A helical protein surface that mixes greasy and charged side chains poses an awkward chemical problem. A binder has to cover the nonpolar groups while leaving the neighboring charges either water or a suitable partner. The surface here belonged to a bacterial addiction module toxin of the RelE/StbE family, and the binder was a nanobody. All structures were computed, and every change in binding reflects a model's assessment of the predicted interface, with nothing measured.

The target sequence was: MKVVWTEPARQDLRQIFEYIAEDSPKAASKLLSIIQERAVLLQDNPHMGRMGRVDGTRELVIAGTTYILPYRVKDNQIQILAVFHEARQWPETFELN

The starting nanobody was: QVQLQESGGGLEQAGDSLRLSCAASGLTSNDPFSGWFRQAPGKEREFVAYINWNFGITYYTNSVKGRFTISRDNAKNTVYLQMNSLKPEDTAVYYCARSLSIEDMDDPEEYDYWGQGTQVTVSS

Folding the sequences together gives this model.
Amino acid sequence: MKVVWTEPARQDLRQIFEYIAEDSPKAASKLLSIIQERAVLLQDNPHMGRMGRVDGTRELVIAGTTYILPYRVKDNQIQILAVFHEARQWPETFELN
Amino acid sequence: QVQLQESGGGLEQAGDSLRLSCAASGLTSNDPFSGWFRQAPGKEREFVAYINWNFGITYYTNSVKGRFTISRDNAKNTVYLQMNSLKPEDTAVYYCARSLSIEDMDDPEEYDYWGQGTQVTVSS
Repeated sequence: MKVVWTEPARQDLRQIFEYIAEDSPKAASKLLSIIQERAVLLQDNPHMGRMGRVDGTRELVIAGTTYILPYRVKDNQIQILAVFHEARQWPETFELN
Repeated sequence: QVQLQESGGGLEQAGDSLRLSCAASGLTSNDPFSGWFRQAPGKEREFVAYINWNFGITYYTNSVKGRFTISRDNAKNTVYLQMNSLKPEDTAVYYCARSLSIEDMDDPEEYDYWGQGTQVTVSS
């Protein structure tokens, strides 16, 4: 089952990268690599994340970081919906199709 | 047996533009990180630009920011370096590189695969 990054999730990653890279390009690159490596694990275990706060979603906590990936399993795909800092206020819904 | 092949190098005048291409073949894994490095005679290989293929995230060394643009074409498995407003100090052999995992994007030792290089010469 393939991992697909939605455009909102891609925008979240770009903003996080740019914010961190302003002070430490190495830390930004390392974080991006960790998030991608952890997300790939969902391909073999789509339900490894916890039940999500938003109906129809799950959440993958990225160990060793403060970030969480809300995702859903739909259309034989694992769709990454966002990249959130664990302290961030969450939306009531994600844009789902 | 991944192979990377740069093309598009040549002789240019200061202020001109040039686009380098880096085509990959024989990929057996999804290597999402690509970079461009350059090496002038008698100098160490230096970082130029970085792209993460999956997200289109880019980063540039300060001396090329605003002049160079790294991009990709997933269908062609090709990374590009668009070089605008060329300066004589951009003269170097340009190398493309790829890796599955990178913690330090400007460290050549973190890149697994390298091209043979393409010469870019900029005269004043």

Residues are numbered sequentially along each chain, without an antibody numbering scheme. In the starting model, the nanobody's CDR2 loop lay over the target's helical residues L13, F17 and L32 and reached W5 on a strand. CDR3 ran along the more polar helical stretch bearing the target's K26, S29, K30, S33 and E37. Each trial made one substitution in the parent sequence, meaning the best design up to that point.

The first trial was F55→D in CDR2, which was predicted to bind far worse than the parent sequence. The phenylalanine had packed against the target's W5, L13, L32 and Q36, while its backbone hydrogen-bonded to R14. With aspartate, the model could no longer place the nanobody with confidence. A carboxylate is costly to strip of water, and these largely nonpolar neighbors probably offered little in return.

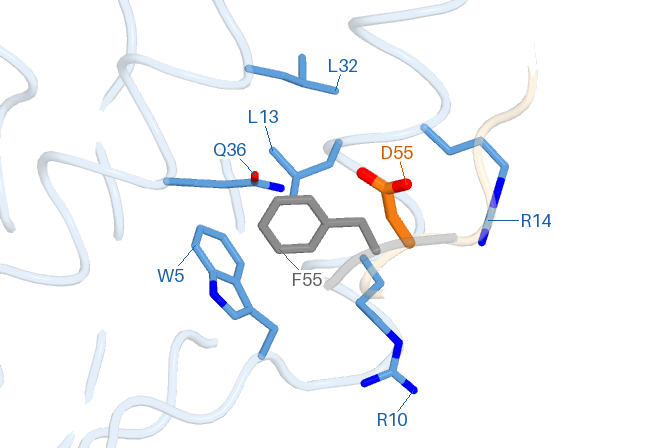
The F55→D site with target W5, R10, L13, R14, L32 and Q36; in these close-ups the old side chain is gray, the new one orange and target residues blue. Throughout, dashed lines are the polar contacts of just the one model drawn; the description keeps to bonds found in a majority of the models.

Trial 2 was Y59→K, also in CDR2, and I'd call it a heavy loss in predicted binding. The tyrosine had rested on the target's F17, A21 and P25, and the lysine variant had no reliable docked arrangement. My inference was that a flexible chain with a charged tip made a poor replacement for a flat ring on this nonpolar shelf.

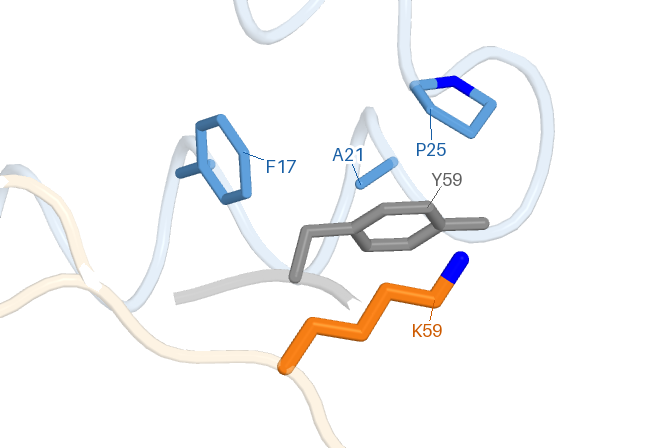
The Y59→K substitution beside target F17, A21 and P25.

In trial 3, I57→R pushed predicted binding sharply downward. This CDR2 isoleucine had sat among the target's L13, F17 and L32 and against R14. The arginine complex was too uncertain to read contacts from, but a long cationic side chain would plausibly be hard to fit into that greasy space, particularly beside another arginine.

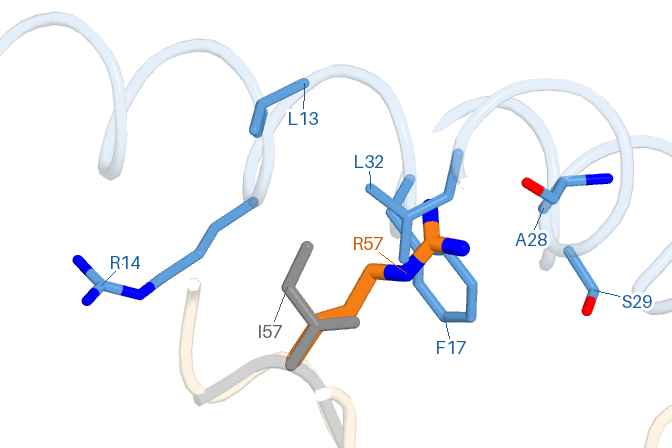
The I57→R variant laid onto the earlier design's pose, with target L13, R14, F17, A28, S29 and L32.

Trial 4 brought M105→Y in CDR3, which the model flagged as probably looser than the parent sequence. Methionine had nestled against the target's F17, P25 and S29, whereas tyrosine gave no trustworthy binding geometry. Methionine can bend to follow a surface, and a broad, rigid ring may have been unable to do the same.

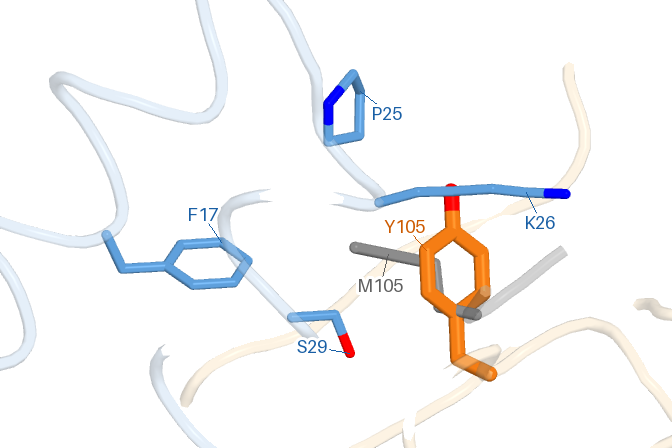
The M105→Y substitution near target F17, P25, K26 and S29.

With E103→W in CDR3, in trial 5, the nanobody's hold was expected to loosen. Glutamate had lain against the target's K30, and tryptophan did too, so the contacts did not explain the decline. A bulky indole may simply have been ill suited to such polar surroundings.

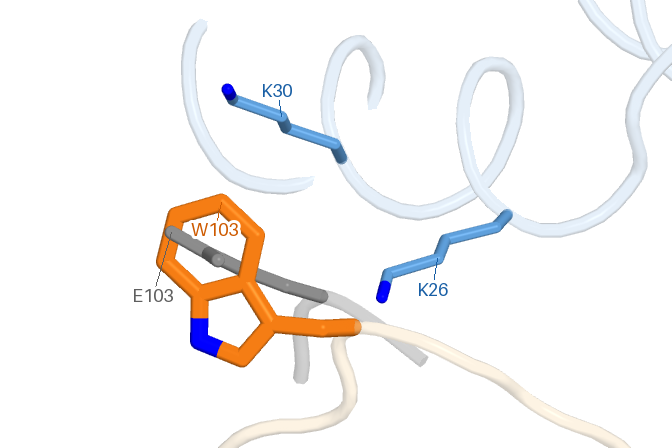
The E103→W substitution with target K26 and K30.

Grafting Y59→F onto the parent sequence in trial 6 left the modelled grip essentially unchanged. Phenylalanine covered the same target residues as tyrosine, F17, A21 and P25. Set beside the lysine result, this suggested that the ring did the work and the hydroxyl was dispensable. With no gain, the tyrosine stayed.

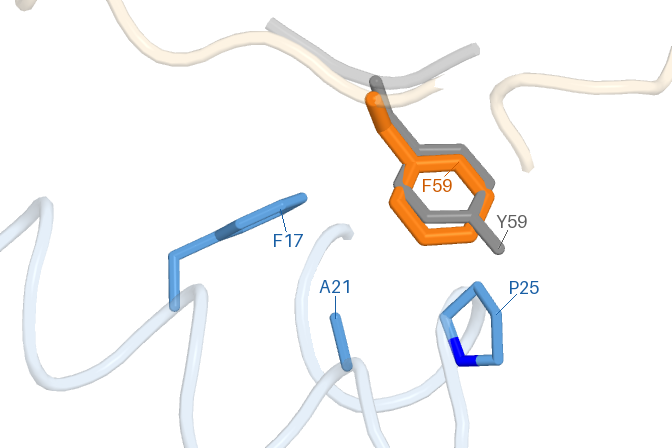
The Y59→F substitution against target F17, A21 and P25.

Trial 7 tested T58→R in CDR2, and the variant was predicted to bind about as well as the parent sequence. Both threonine and arginine only grazed the target's F17. Although it lay between two closely engaged residues, position 58 apparently had room for a large charged group, probably because its side chain pointed away from the interface. The threonine was retained.

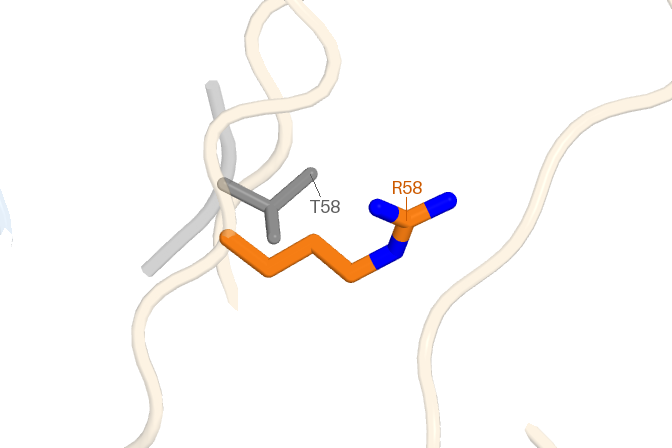
The T58→R substitution, with no target residue close enough to be drawn.

Trial 8 was I102→V in CDR3, which I'd count as a win for predicted binding. The isoleucine had made a backbone hydrogen bond to the target's S29, while valine merely brushed S29 and S33. The gains appeared elsewhere: the nanobody's F33 now packed on the target's L32, its Y50 met S29, and the backbone of its E103 hydrogen-bonded to S29. Removing one carbon may have let the loops settle more snugly against the helix. V102 entered the parent sequence.

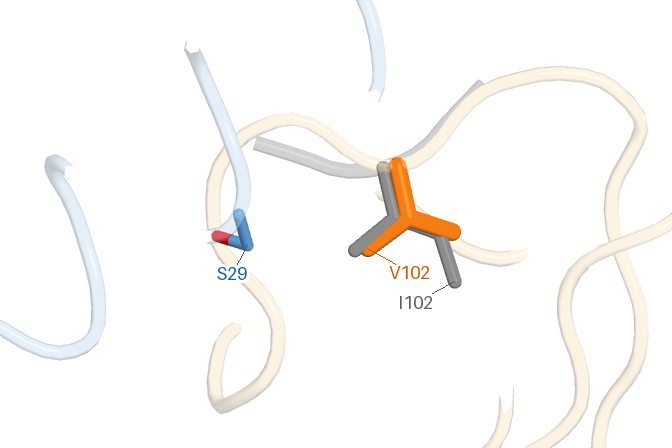
The I102→V substitution beside target S29.

Trial 9 returned to Y59→K, now alongside V102, and it drove predicted binding steeply down. The tyrosine had still been lying across the target's F17, A21 and P25, and lysine again left the docking unresolved. The improvement in CDR3 evidently could not make up for losing that ring.

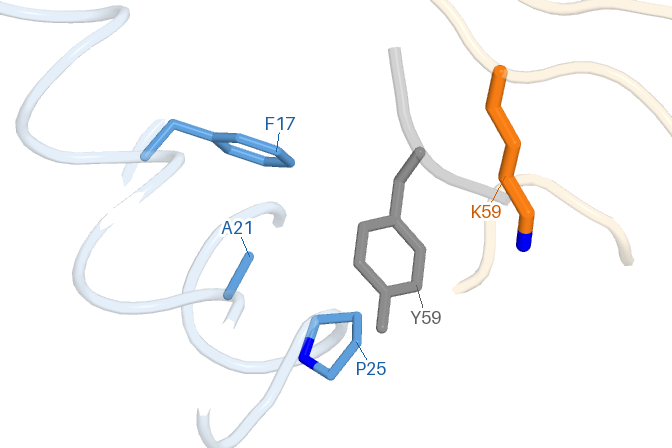
The Y59→K substitution in the V102 background, with target F17, A21 and P25.

In trial 10, F55→V came out as probably indistinguishable from the parent sequence in computed binding. Phenylalanine by then touched the target's W5, R10, L13, L32 and Q36. Valine gave up L32 and Q36 but kept the others, along with the backbone hydrogen bond to R14. An aromatic ring therefore seemed unnecessary here, and the earlier aspartate had more likely suffered for its charge than for its small size. The parent kept F55.

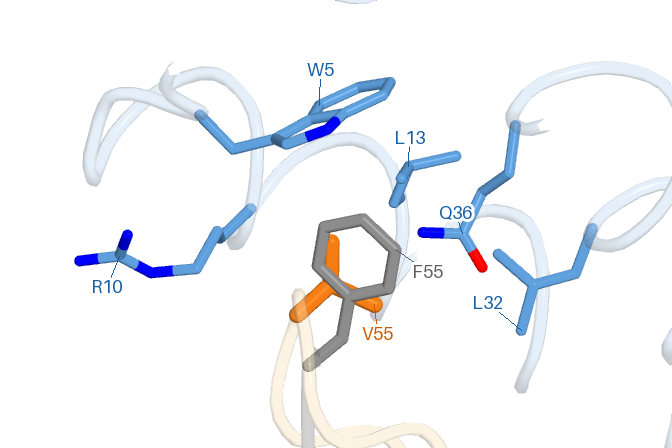
The F55→V substitution among target W5, R10, L13, L32 and Q36.

With E103→R in place for trial 11, the hold on the target was predicted to tighten. In the current parent, the glutamate sat close to the target's E37, bringing like charges together. Arginine removed that repulsion while preserving the packing on K30 and the backbone hydrogen bonds to S29 and K30, and the nanobody's V102 gained a backbone hydrogen bond to S33. Tryptophan had also removed the negative charge, in an earlier background, and had fared worse, so a flexible, positive side chain probably mattered too. R103 was carried forward.

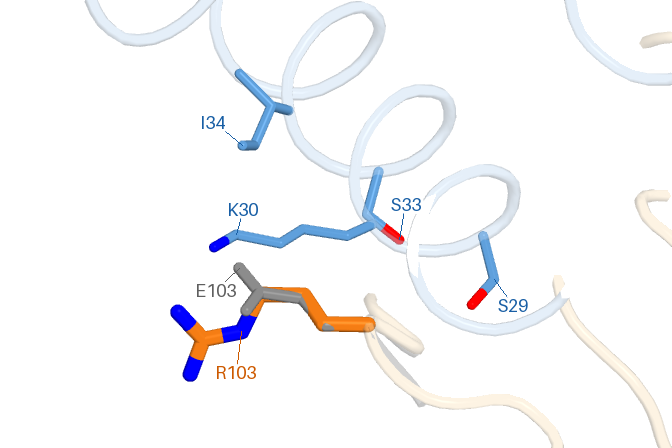
The E103→R substitution with target S29, K30, S33 and I34.

Introducing S101→L into CDR3 in trial 12 greatly loosened the modelled grip. Serine had hydrogen-bonded to the target's E37, whereas leucine made only glancing contact with S33 and E37. Packing was also lost between the nanobody's F33, Y50 and F55 and the target's L32, S29 and R10, respectively. The larger side chain apparently both deprived a carboxylate of its partner and disturbed the seating of the other loops.

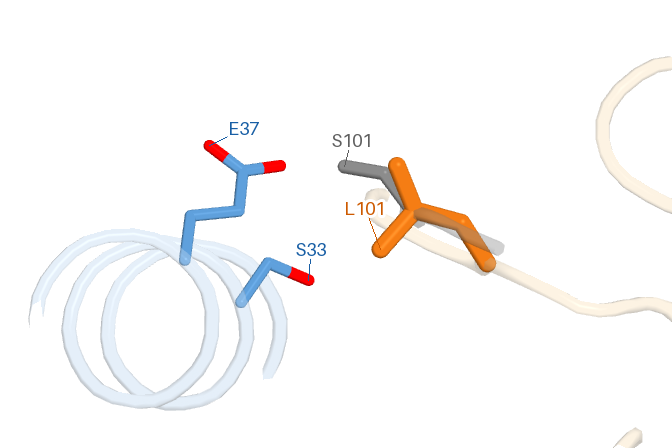
The S101→L substitution near target S33 and E37.

Trial 13, G56→E in CDR2, was predicted to bind much more weakly than the parent sequence. Glycine had made no lasting contact, and glutamate only skimmed the target's R14, forming no salt bridge. Meanwhile the nanobody's F33 came away from the target's L32 and S33, and its Y50 from F17. Glycine allows backbone angles that other residues find costly, so I suspected it had been shaping the turn between F55 and I57.

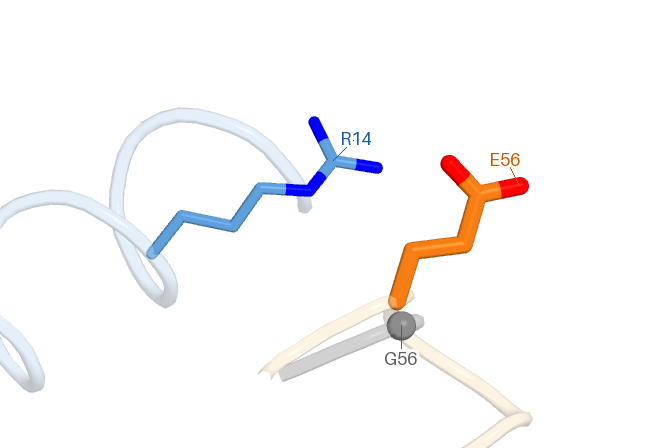
The G56→E substitution next to target R14.

Trial 14 was D104→A in CDR3, which I'd describe as a major setback for predicted binding. The aspartate had packed against the target's K26 and formed a salt bridge with it. Alanine could offer no such pairing, and the model found no convincing placement for the variant. That ion pair may have anchored this part of the loop.

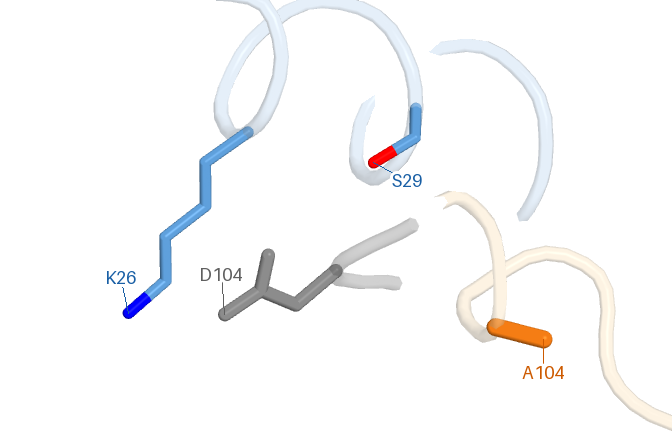
The D104→A variant laid onto the earlier design's pose, with target K26 and S29.

In trial 15, M105→P moved predicted binding downward. Methionine had packed on the target's F17, P25 and S29 and hydrogen-bonded to S29 through its backbone. Proline, which is short and lacks an amide hydrogen, kept only the packing on S29. The nanobody's Y50 and V102 picked up hydrogen bonds to S29, but its R103 lost one, and its Y59 left the target's A21. Taken with the tyrosine result, this pointed to a need for both reach and flexibility.

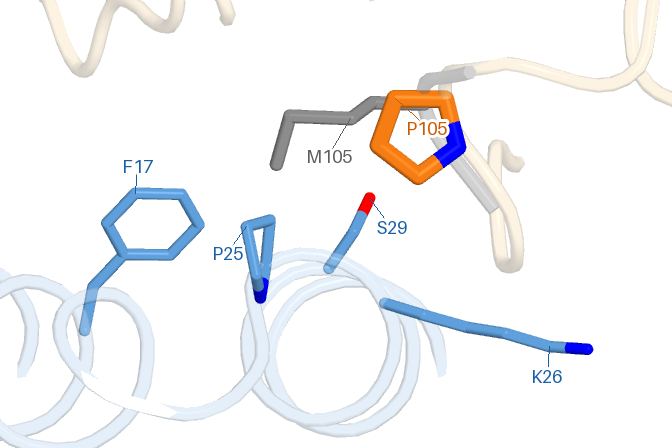
The M105→P substitution with target F17, P25, K26 and S29.

Trial 16 made P32→Y in CDR1, and the model marked it as probably tighter than the parent sequence. Proline had only just reached the target's Q36, and tyrosine had no persistent target contact at all. Instead, the backbone of the nanobody's D31 gained a hydrogen bond to Q36, which its F55 no longer touched, and the backbone bond to the target's S29 passed from R103 to V102. The benefit looked indirect, perhaps because removing proline freed CDR1 to adjust. Y32 joined the parent sequence.

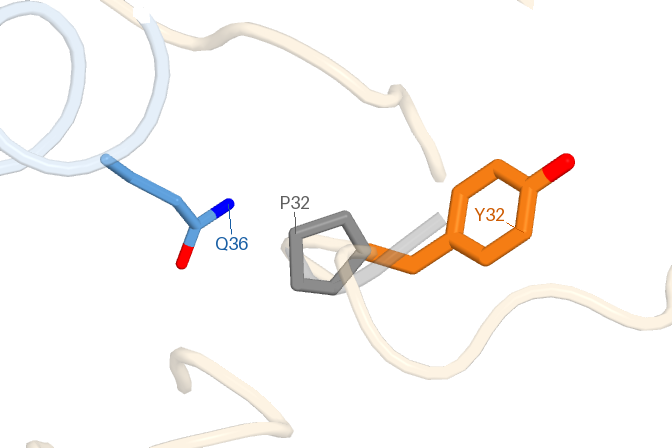
The P32→Y substitution with target Q36.

Once I57→N was present, in trial 17, the hold was expected to slacken considerably. Asparagine still met the target's F17 and L32 but lost isoleucine's contacts with L13 and R14. The nanobody's F55 traded the target's R10 for Q36, and the backbone bond to S29 reverted from V102 to R103. Since a modest neutral amide had fared badly as well as arginine, the likeliest requirement was nonpolar bulk that filled the space.

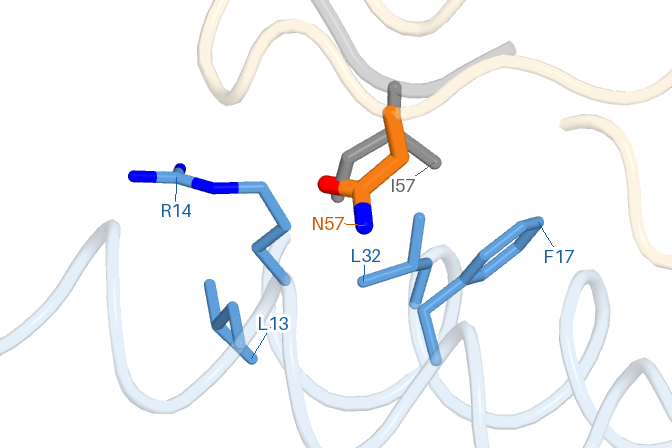
The I57→N substitution among target L13, R14, F17 and L32.

Putting S101→I into the parent sequence in trial 18 weakened the modelled grip severely. Like leucine, isoleucine lost the hydrogen bond to the target's E37 and made only marginal contact with S33 and E37. The nanobody's R103 gained backbone bonds to the target's S29 and K30 while V102 lost its bond to S29, a rearrangement that did not compensate. Both larger aliphatic residues thus argued for a small hydrogen-bond donor here.

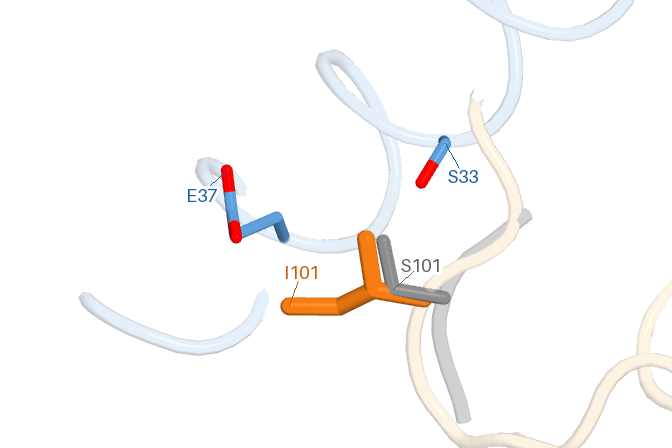
The S101→I substitution near target S33 and E37.

The best design overall carried P32→Y, I102→V and E103→R, and it was predicted to bind far better than the starting nanobody. In its confidently modelled interface, R103 packed on the target's K30 and I34 and formed a salt bridge with E37.

Its sequence was: QVQLQESGGGLEQAGDSLRLSCAASGLTSNDYFSGWFRQAPGKEREFVAYINWNFGITYYTNSVKGRFTISRDNAKNTVYLQMNSLKPEDTAVYYCARSLSVRDMDDPEEYDYWGQGTQVTVSS

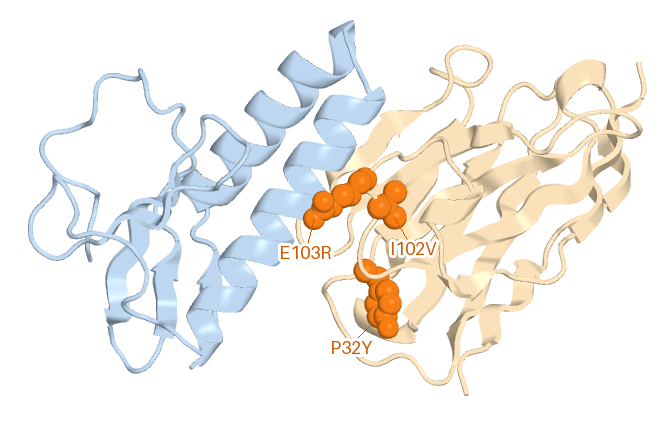
The whole final complex, with the target pale blue, the nanobody pale orange and the side chains that differ from the start as orange spheres.

The predictions favor a binder that covers the target's hydrophobic patch with nonpolar side chains and matches the charges beside it. On the nanobody, that means a hydrophobe at 55 against the target's W5 and L13, with phenylalanine or valine serving; isoleucine at 57 among L13, F17 and L32; an aromatic ring at 59 over F17, A21 and P25; and flexible methionine at 105 reaching F17 and P25. Along the polar helix, they favor a small donor at 101 and arginine at 103 for the target's E37, and aspartate at 104 for its K26. Valine at 102, glycine at 56 and tyrosine in place of proline at 32 are also preferred, probably for how they let the loops sit, while position 58 appears permissive. The changes to avoid are charge at 55, 57 or 59, a polar amide at 57, greasy bulk at 101, tryptophan or an acid at 103, a rigid ring at 105, and loss of the glycine at 56 or the carboxylate at 104.